# Editing an antibody Fv against a DUF5655 domain-containing protein

The target is a DUF5655 domain-containing protein from an unclassified Microbacterium.

Target sequence: MDQEPTVEQYLDGKSPEVVALYDRFIELAEGCGPFIYSVNKSAITIKGTRRGFAGVVPGDDHLRGYLDLTRAIGADPRIQRSAPYESRLFVNYFRVTSLDEMDDTFAQWLAEAYEVGRGAHLAGPKQR

Starting Fv, numbered sequentially along each chain: VH: EVQLQQSGAELVKAGASVKLSCPASGLTITDRYMHWVKQRPEQGLEWIGRINADSGVTKFDPKFQGKATITADTSSNTAYLQLSSLTSEDTAVYYCARGGTYYPWYWGQGTTLTVSS VL: DIQMTQSSSSFSVSLGDRVTITCKATEDLSKLLAWYQQKPGSAPRLLISGASFLQTGVPSRFSGSGSGKDYTLSITSLQTEDVATYYCQQAKKYPPTFGGGTKLEIK

Predicted starting complex, target first:
Amino acid sequence: MDQEPTVEQYLDGKSPEVVALYDRFIELAEGCGPFIYSVNKSAITIKGTRRGFAGVVPGDDHLRGYLDLTRAIGADPRIQRSAPYESRLFVNYFRVTSLDEMDDTFAQWLAEAYEVGRGAHLAGPKQR
Amino acid sequence: EVQLQQSGAELVKAGASVKLSCPASGLTITDRYMHWVKQRPEQGLEWIGRINADSGVTKFDPKFQGKATITADTSSNTAYLQLSSLTSEDTAVYYCARGGTYYPWYWGQGTTLTVSS
Amino acid sequence: DIQMTQSSSSFSVSLGDRVTITCKATEDLSKLLAWYQQKPGSAPRLLISGASFLQTGVPSRFSGSGSGKDYTLSITSLQTEDVATYYCQQAKKYPPTFGGGTKLEIK
């Protein structure tokens, strides 16, 4: 019987340095507000009150993942690519190899994604 | 609001067992690692172990193997620490905490355990 | 186990002081180190993770630095609410061990 993987399975065999990258990502996400996990075969995903907004996959020497924003993140070595996603969003794929890369700028990207997780993007220019 | 509302102070006789509880609100314990930490006034902080409440997998400091058992009840959203064969060395404050894989981030208020002869 | 040593168990300090607390590990930590603040009667509070990453809500007068086996926590302008005991903890190997603590006391 195939079952969805666990966070423990994703982290099994990973170095302390990679586990620290994962833990830092989760720390930053907690700083944004409440969320829940939706772990699947593709990623460790996290969801806000309205929808998923980010996901990560621990590698052997890095953490890769994605952030759902209302914009493409511009040129930055941590961002591997960005693509339109749904009618109002961009998925921004990232890869980090050190804790230093998860700085205030990365934290701001994650905060933007968290607002997508709350559905804030749906309340945009239709406001009067 | 996230809260770890640890059980109240315990006075227990040497040789007995005790089970300390850490009910959580504002988070689901299966989404976090739950840690237990012992503090004695003269000895500082000692990490006991942690549980991934989703998988049930635990890790312990070898010093607490056989002394401590860590469990979680997902239906009550509560982590537990059981201590067996109590001695005066077990008199301490015991903290539960949620955290990352290696260390706590957010701590409960602690439960004072006093072991009497 | 990795042993963590905080060489000073206490400092006498004055308000406005710059205070530096040191922590030494028996092995290289690769900056996988946390700092906690504990006030009397309260639980520890995470201040810094990854040797230098200030937690949300922690005042900017706190900073952490270091690499290898040697780490420091600095407070650039001590306030009354900073009088506490400070612990380091390594996050590289099980069991994640703590330093013995450094208590700040007002002169």
């Amino acid at each position: 019987m195939d079952q969805e993987p666990t966070v423990e399975q994703y982290l099994d065999g990973k170095s302390p340095e990679v586990v620290a990258l994962y833990d830092r990502f989760i720390e930053l996400a907690e700083g944004c507000g409440p969320f829940i996990y939706s772990v699947n075969k593709s990623a460790i995903t996290i969801k806000g009150t309205r929808r998923g907004f980010a996901g990560v996959v621990p590698g052997d020497d890095h953490l890769r993942g994605y952030l759902d924003l209302t914009r493409a993140i511009g040129a930055d070595p941590r961002i591997q690519r960005s693509a339109p996603y749904e009618s109002r969003l961009f998925v921004n794929y990232f890869r980090v190899t050190s804790l230093d890369e998860m700085d205030d700028t990365f934290a701001q990207w994650l905060a933007e994604a968290y607002e997508v997780g709350r559905g804030a993007h749906l309340a945009g220019p239709k406001q009067r | 609001e996230v809260q770890l509302q640890q059980s109240g102070a315990e006075l227990v006789k040497a040789g007995a067992s005790v089970k300390l509880s850490c009910p959580a609100s504002g988070l689901t314990i299966t989404d976090r690692y739950m840690h237990w930490v012992k503090q004695r006034p003269e000895q500082g902080l000692e990490w006991i172990g942690r549980i991934n409440a989703d998988s049930g997998v635990t890790k312990f400091d070898p010093k607490f193997q056989g002394k401590a058992t860590i469990t979680a009840d997902t239906s009550s959203n509560t982590a537990y620490l059981q201590l067996s064969s109590l001695t005066s060395e077990d008199t301490a404050v015991y903290y539960c905490a949620r955290g990352g894989t290696y260390y706590p981030w957010y701590w409960g208020q602690g439960t004072t355990l006093t072991v009497s002869s | 186990d990795i042993q963590m040593t905080q060489s000073s168990s206490s400092f006498s300090v004055s308000l406005g002081d710059r205070v530096t607390i040191t922590c030494k590990a028996t092995e290289d930590l690769s900056k996988l180190l946390a700092w906690y603040q504990q006030k009397p009667g309260s639980a520890p509070r995470l201040l810094i993770s990854g040797a230098s990453f200030l937690q949300t809500g922690v005042p900017s007068r706190f900073s952490g630095s270091g690499s290898g086996k040697d780490y420091t926590l600095s407070i650039t302008s001590l306030q009354t609410e900073d009088v506490a005991t400070y612990y380091c903890q390594q996050a590289k190997k099980y069991p994640p061990t703590f330093g013995g603590g450094t208590k700040l006391e007002i002169k």

All structures and outcomes here are computed predictions, and none has been confirmed by experiment.

## 1. VH Tyr103Arg

VH Tyr103, in CDR-H3, hydrogen-bonds to target Glu27. With arginine here, the predicted association is on par with the baseline, the starting Fv, so the edit is set aside.

The arginine only grazes Glu27, and VH Trp105 loses contact with target Asp23. A positive charge near an acid does not guarantee a salt bridge, and the tyrosine's hydrogen bond appears dispensable.

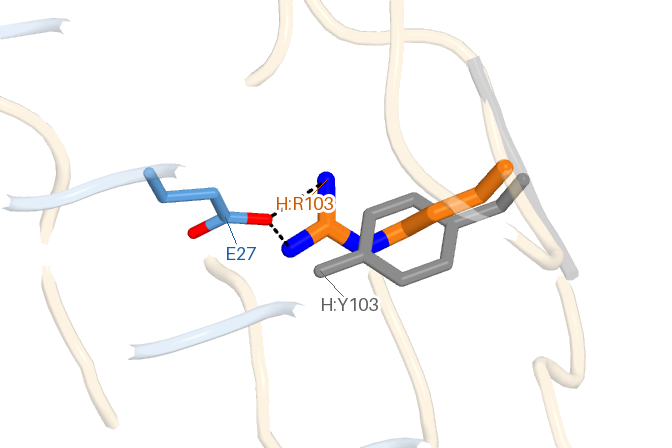
VH Tyr103Arg beside target Glu27, with the old side chain in gray, the new one in orange and target residues in blue. The close-ups each come from a single predicted structure, whose polar contacts are dashed; the discussion ignores those that don't recur across predictions.

## 2. VH Ser55Asp

VH Ser55, in CDR-H2, lies at the edge of target Glu8. The aspartate candidate is predicted to bind just like the baseline, which stays.

Aspartate brushes target Thr6 and Glu8. It is probably too peripheral for its charge to matter.

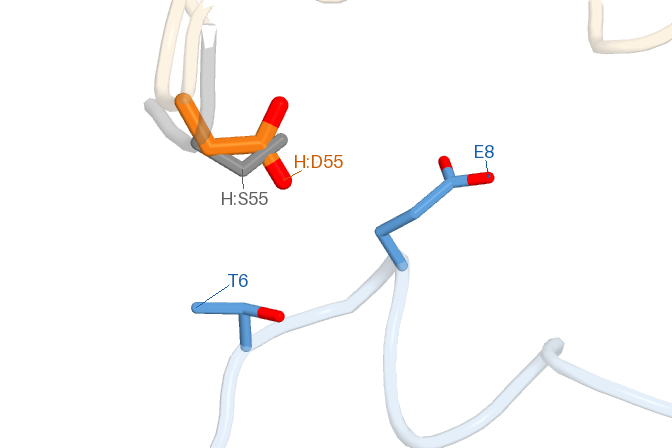
VH Ser55Asp with target Thr6 and Glu8.

## 3. VH Asp31Arg, VH Asn52Lys and VL Phe53Trp

VH Asp31, in CDR-H1, rests against target Tyr37 and makes a backbone hydrogen bond with it. VH Asn52, in CDR-H2, hydrogen-bonds to target Glu8, while VL Phe53, in CDR-L2, covers target Arg24, Leu99 and Asp100. The model expects this candidate to bind less tightly than the baseline, and it is dropped.

VH Arg31 keeps the backbone bond, reaches target Phe35 and forms a salt bridge with target Glu30. However, VH Lys52 leaves Glu8 for target Val7 and Tyr37, and VL Trp53 retains only Leu99. VH Trp105 also loses target Asp23. These losses may outweigh the new bridge, though no edit can be singled out.

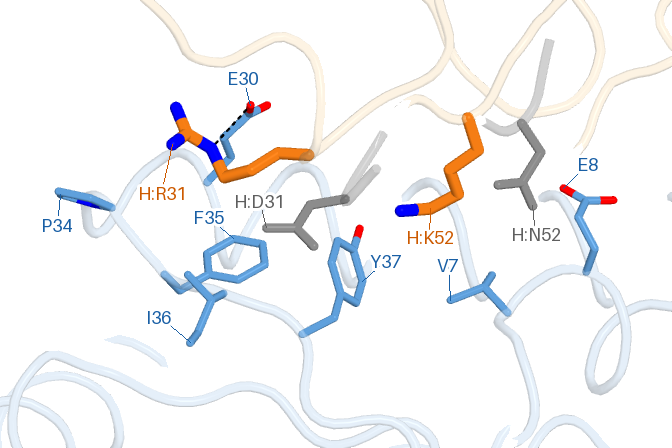
VH Asp31Arg and Asn52Lys among target residues including Val7, Glu8, Glu30, Phe35 and Tyr37.

## 4. VH Asn52Ala

This edit changes only VH Asn52, the hydrogen-bond partner of target Glu8. The candidate is a stronger predicted binder than the baseline and replaces it.

Alanine sits against Glu8, and VH Arg50 now forms a salt bridge with that glutamate. VH Tyr33 gains target Leu11 and VH Asp54 gains target Thr6, although VH Arg32 loses its packing against target Glu30. The smaller side chain plausibly lets the loop settle closer, trading a neutral hydrogen bond for a charge pair.

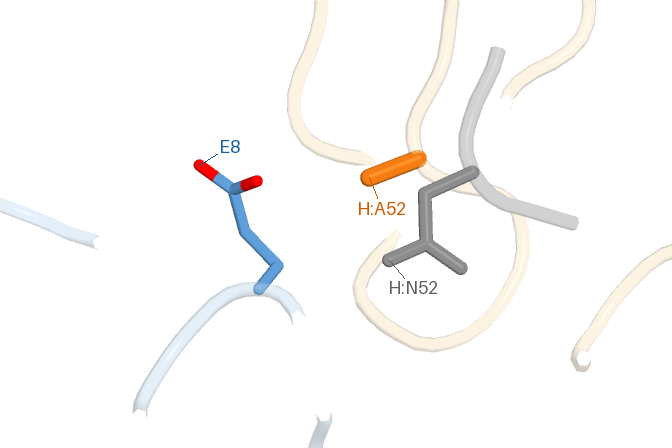
VH Asn52Ala next to target Glu8.

## 5. VH Asp31Tyr, VL Ser30His and VL Leu32His

VH Asp31 touches target Tyr37. In CDR-L1, VL Ser30 hydrogen-bonds to target Glu17, and VL Leu32 lies against target Pro16 and Glu17. The edits leave the modelled interaction about as strong as before and are not kept.

The tyrosine spreads over target Val7, Tyr37 and Val39. VL His30 makes no lasting contact, and VL His32 only skims target Ala20 and Leu99. VH Arg32 moves its salt bridge from target Glu30 to Asp23, while VH Arg50 loses its bridge to target Glu8. Gains and losses may cancel.

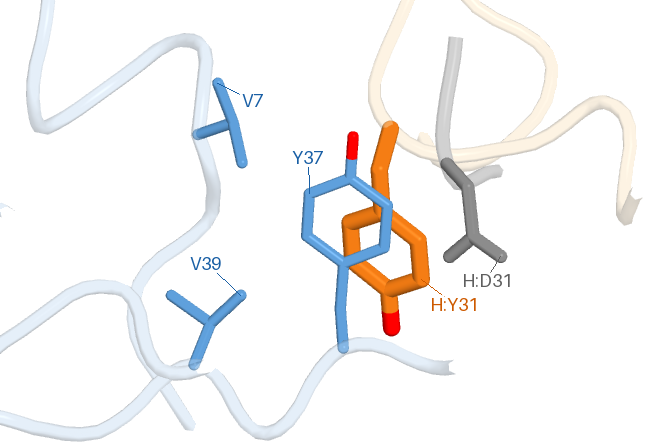
VH Asp31Tyr with target Val7, Tyr37 and Val39.

## 6. VH Arg32Trp, VH Ala52Ile and VH Val57Lys

VH Arg32, in CDR-H1, pairs with target Glu30 and hydrogen-bonds to target Tyr37. VH Ala52 and Val57, in CDR-H2, both touch target Glu8. Predicted binding is greatly diminished by these edits, so the baseline holds.

Tryptophan lies against target Ile26 and Glu30 but replaces neither of the arginine's polar bonds. VH Ile52 still touches Glu8 and VH Lys57 forms a salt bridge with it, yet VH Tyr33 and Arg50 both lose their bonds to it. Crowding around Glu8 and the missing Glu30 bridge are both plausible causes.

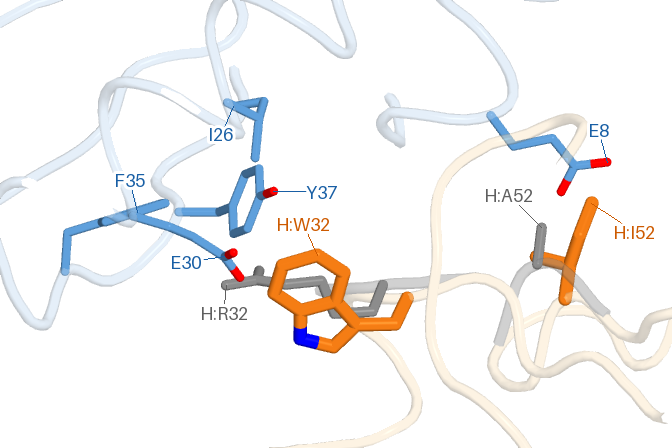
VH Arg32Trp and Ala52Ile with target Glu8, Ile26, Glu30, Phe35 and Tyr37.

## 7. VL Leu32Gly

VL Leu32 rests on Pro16 and Glu17, at the start of a target helix. With glycine here, the computed association is disfavored relative to the baseline, and leucine stays.

Glycine makes no stable contact, and VH Tyr33 loses target Leu11. A new salt bridge between VL Lys31 and target Asp100 does not compensate. The leucine's nonpolar packing probably helps seat this loop.

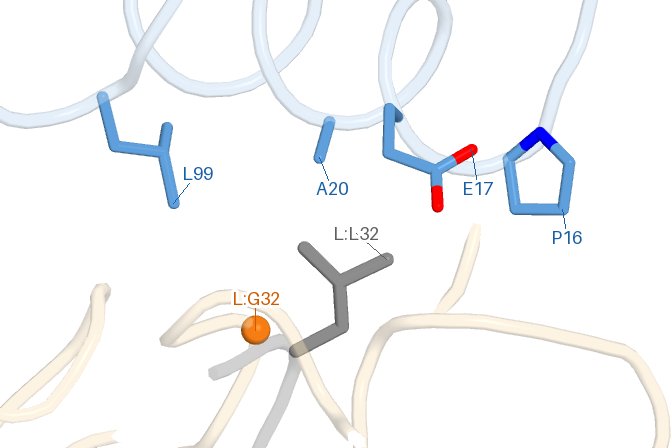
VL Leu32Gly near target Pro16, Glu17, Ala20 and Leu99.

## 8. VH Ala53Thr

VH Ala53, in CDR-H2, has no persistent contact with the target. The threonine candidate is predicted to bind more tightly and becomes the baseline, carrying VH Asn52Ala with it.

Threonine stays off the target too. Elsewhere, VL Leu32 gains target Ala20 and VH Tyr33 loses target Leu11. The contacts do not explain the improvement, which might reflect a change in loop shape.

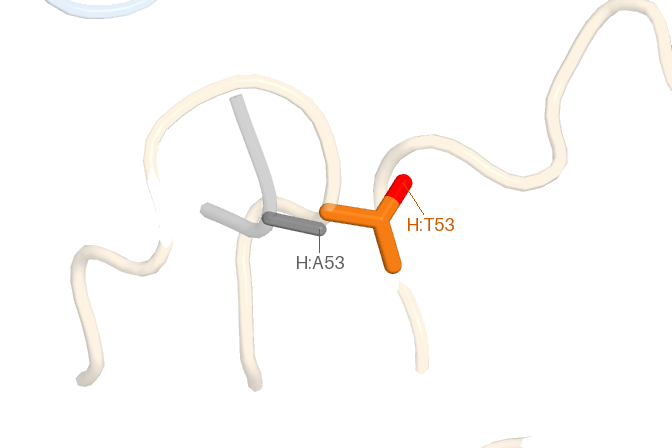
VH Ala53Thr, with no target residue close enough to be drawn.

## 9. VL Leu32Lys

VL Leu32 now covers target Pro16, Glu17 and Ala20. The model expects the lysine candidate to bind far less tightly than the baseline, and it is discarded.

Lysine touches the same residues and adds a salt bridge with Glu17. However, VL Ser30 loses its hold on Glu17, including the hydrogen bond, and VL Lys92 leaves Pro16. The new charge seems to displace existing partners, and it may be poorly suited to a patch containing proline and alanine.

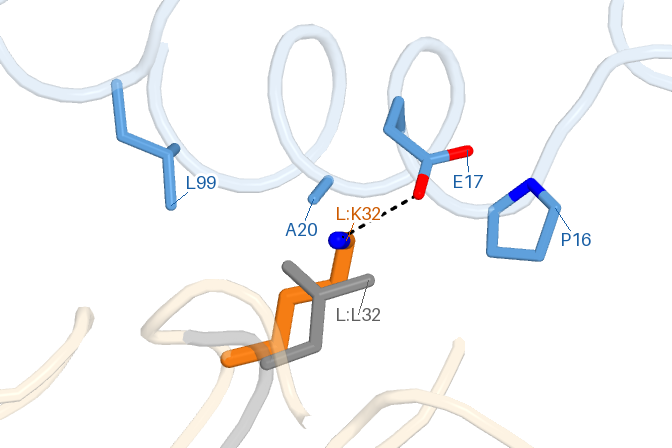
VL Leu32Lys near target Pro16, Glu17, Ala20 and Leu99.

## 10. VH Ile29Val, VH Trp105Ala and VL Gln55Glu

VH Ile29, in CDR-H1, is off the interface. VH Trp105, in CDR-H3, spans target Asp23, Ile26, Glu27 and Glu30, and VL Gln55, in CDR-L2, hydrogen-bonds to Glu27. This candidate is a much weaker predicted binder than the baseline and goes no further.

Neither the valine nor the alanine holds any contact, so the broad aromatic cover on the target helix is gone. VL Glu55 puts a negative charge near Glu27. Lost packing and repulsion could both contribute.

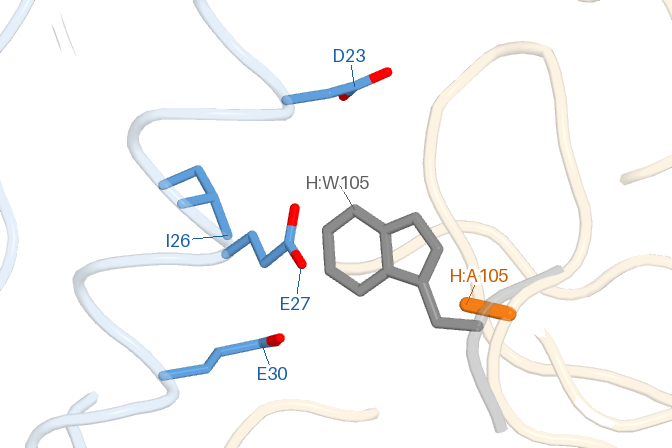
VH Trp105Ala facing target Asp23, Ile26, Glu27 and Glu30.

## 11. VH Ile29Val, VH Ala52Asn and VL Gln55Glu

VH Ile29 makes no contact, VH Ala52 touches target Glu8, and VL Gln55 hydrogen-bonds to target Glu27. The edits undermine the modelled interaction, and the baseline is retained.

Asparagine recovers its hydrogen bond to Glu8, but the VH Arg50 salt bridge disappears, mirroring candidate 4. VH Asp54 loses its bond to the backbone of target Val7, and VL Leu32 leaves target Ala20. VL Glu55 pairs with target Arg24 yet remains near Glu27, while the valine touches nothing.

Candidate 10 shares two of these edits and fares worse. That suggests VH Trp105 matters, although the comparison does not isolate it.

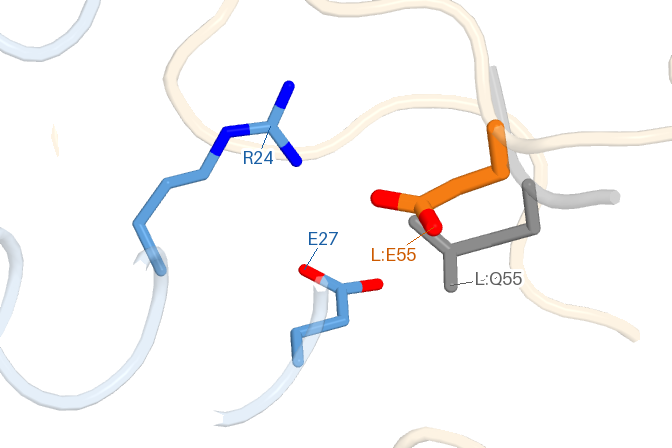
VL Gln55Glu with target Arg24 and Glu27.

## 12. VH Thr30Ala, VH Asp31Asn and VH Gly100Ala

In the current baseline, VH Thr30 and Asp31 of CDR-H1 have no consistent target contact, and VH Gly100 of CDR-H3 just reaches target Asp23. Predicted binding is enhanced by these edits, and all three enter the baseline.

VH Asn31 lies against target Tyr37, VH Ala100 packs against Asp23, and VH Ala30 stays clear. Removing a negative charge may suit this acidic surface, and the added methyl at VH position 100 may fill a small gap. Their individual contributions are unresolved.

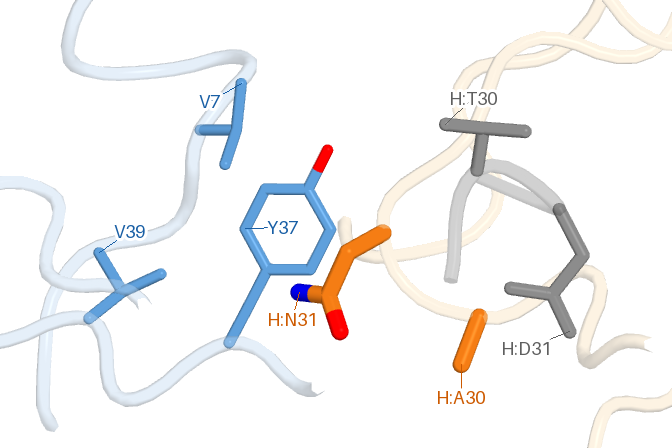
VH Asp31Asn and Thr30Ala near target Val7, Tyr37 and Val39, with the old binder laid onto the new pose.

## 13. VH Asp54Glu, VH Val57Pro and VH Tyr102Arg

VH Asp54 touches target Thr6 and accepts hydrogen bonds from the backbone of target Val7 and Glu8. VH Val57 contacts Glu8, and VH Tyr102, in CDR-H3, covers target Pro16 and Val19. The candidate's computed association is level with the baseline, which is unchanged.

The glutamate keeps Thr6 and the Val7 backbone bond but loses the Glu8 bond. Proline grazes Glu8, and arginine lightly touches Pro16, Val19 and target Asp23. New packing by VH Tyr33 on Glu8 and VH Thr101 on Asp23 may offset the thinner contacts.

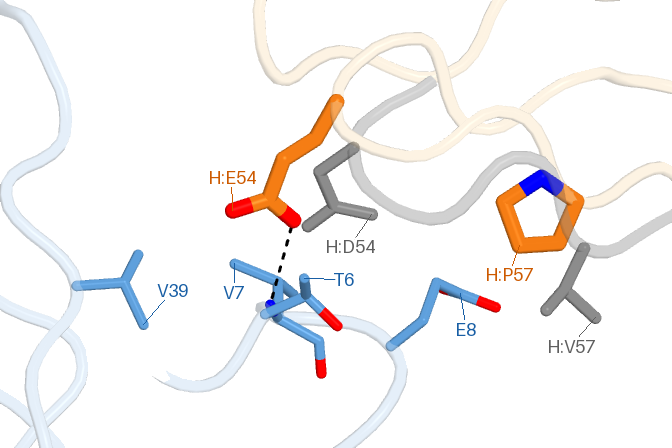
VH Asp54Glu and Val57Pro with target Thr6, Val7, Glu8 and Val39.

## 14. VH Tyr102Gly

VH Tyr102 lays its ring against target Pro16 and Val19. The glycine candidate is predicted to bind more loosely than the baseline and is not adopted.

Glycine leaves both residues and only brushes target Asp23. VH Asp54 loses its bond to the target Glu8 backbone, and VL Leu32 loses target Glu17. Since arginine is tolerated in candidate 13, this position may need a sizeable side chain more than a ring specifically.

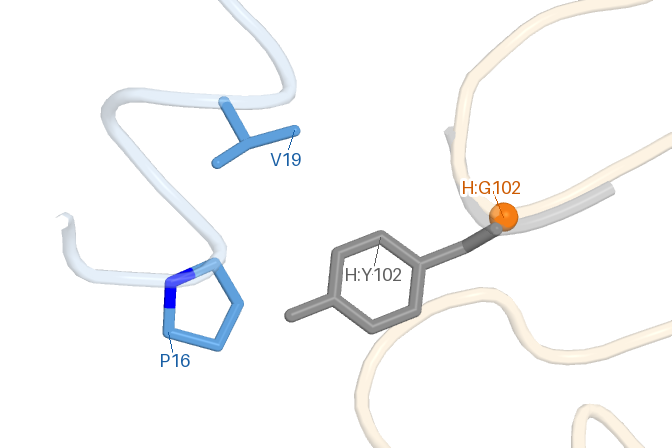
VH Tyr102Gly beside target Pro16 and Val19.

## The resulting design

Candidate 12 is the best overall, carrying VH Thr30Ala, Asp31Asn, Asn52Ala, Ala53Thr and Gly100Ala with VL unchanged. It is predicted to bind far better than the starting Fv, with a confidently modelled interface.

Final sequence: VH: EVQLQQSGAELVKAGASVKLSCPASGLTIANRYMHWVKQRPEQGLEWIGRIATDSGVTKFDPKFQGKATITADTSSNTAYLQLSSLTSEDTAVYYCARGATYYPWYWGQGTTLTVSS VL: DIQMTQSSSSFSVSLGDRVTITCKATEDLSKLLAWYQQKPGSAPRLLISGASFLQTGVPSRFSGSGSGKDYTLSITSLQTEDVATYYCQQAKKYPPTFGGGTKLEIK

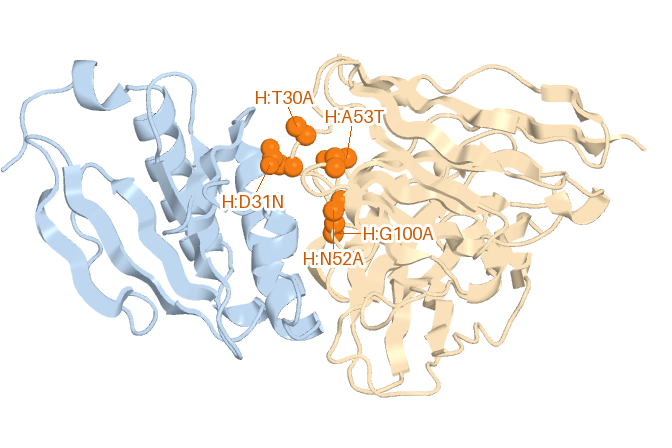
The final complex, with the target in pale blue, the binder in pale orange and side chains that differ from the start as orange spheres.

## What this target wants from a binder

Around target Glu8, the predictions favor a small residue at VH position 52. Alanine appears to leave room for the VH Arg50 salt bridge and the VH Tyr33 hydrogen bond, while VH Asp54 accepts hydrogen bonds from the nearby backbone. Threonine is favored at VH position 53 for reasons the contacts leave open.

At target Pro16, Glu17, Val19 and Ala20, the predictions favor nonpolar packing from VL Leu32 and a large side chain at VH position 102, with VL Ser30 hydrogen-bonding to Glu17. Avoid glycine at either packing position, and lysine at VL position 32.

Further along that helix, the favored design keeps aromatic VH Trp105 over target Ile26, Glu27 and Glu30, pairs VH Arg32 and Arg98 with Glu30, and offers Glu27 neutral hydrogen bonds from VL Ser49 and Gln55. VH Ala100 and Thr101 meet target Asp23, and VH Asn31 meets target Tyr37. These preferences rest on grouped edits or unchanged contacts, so they are less certain.

Although the surface is acidic, no candidate that adds lysine or arginine improves predicted binding. The predictions favor modest edits that let existing partners fit, and disfavor new salt bridges that come at the cost of neighboring contacts.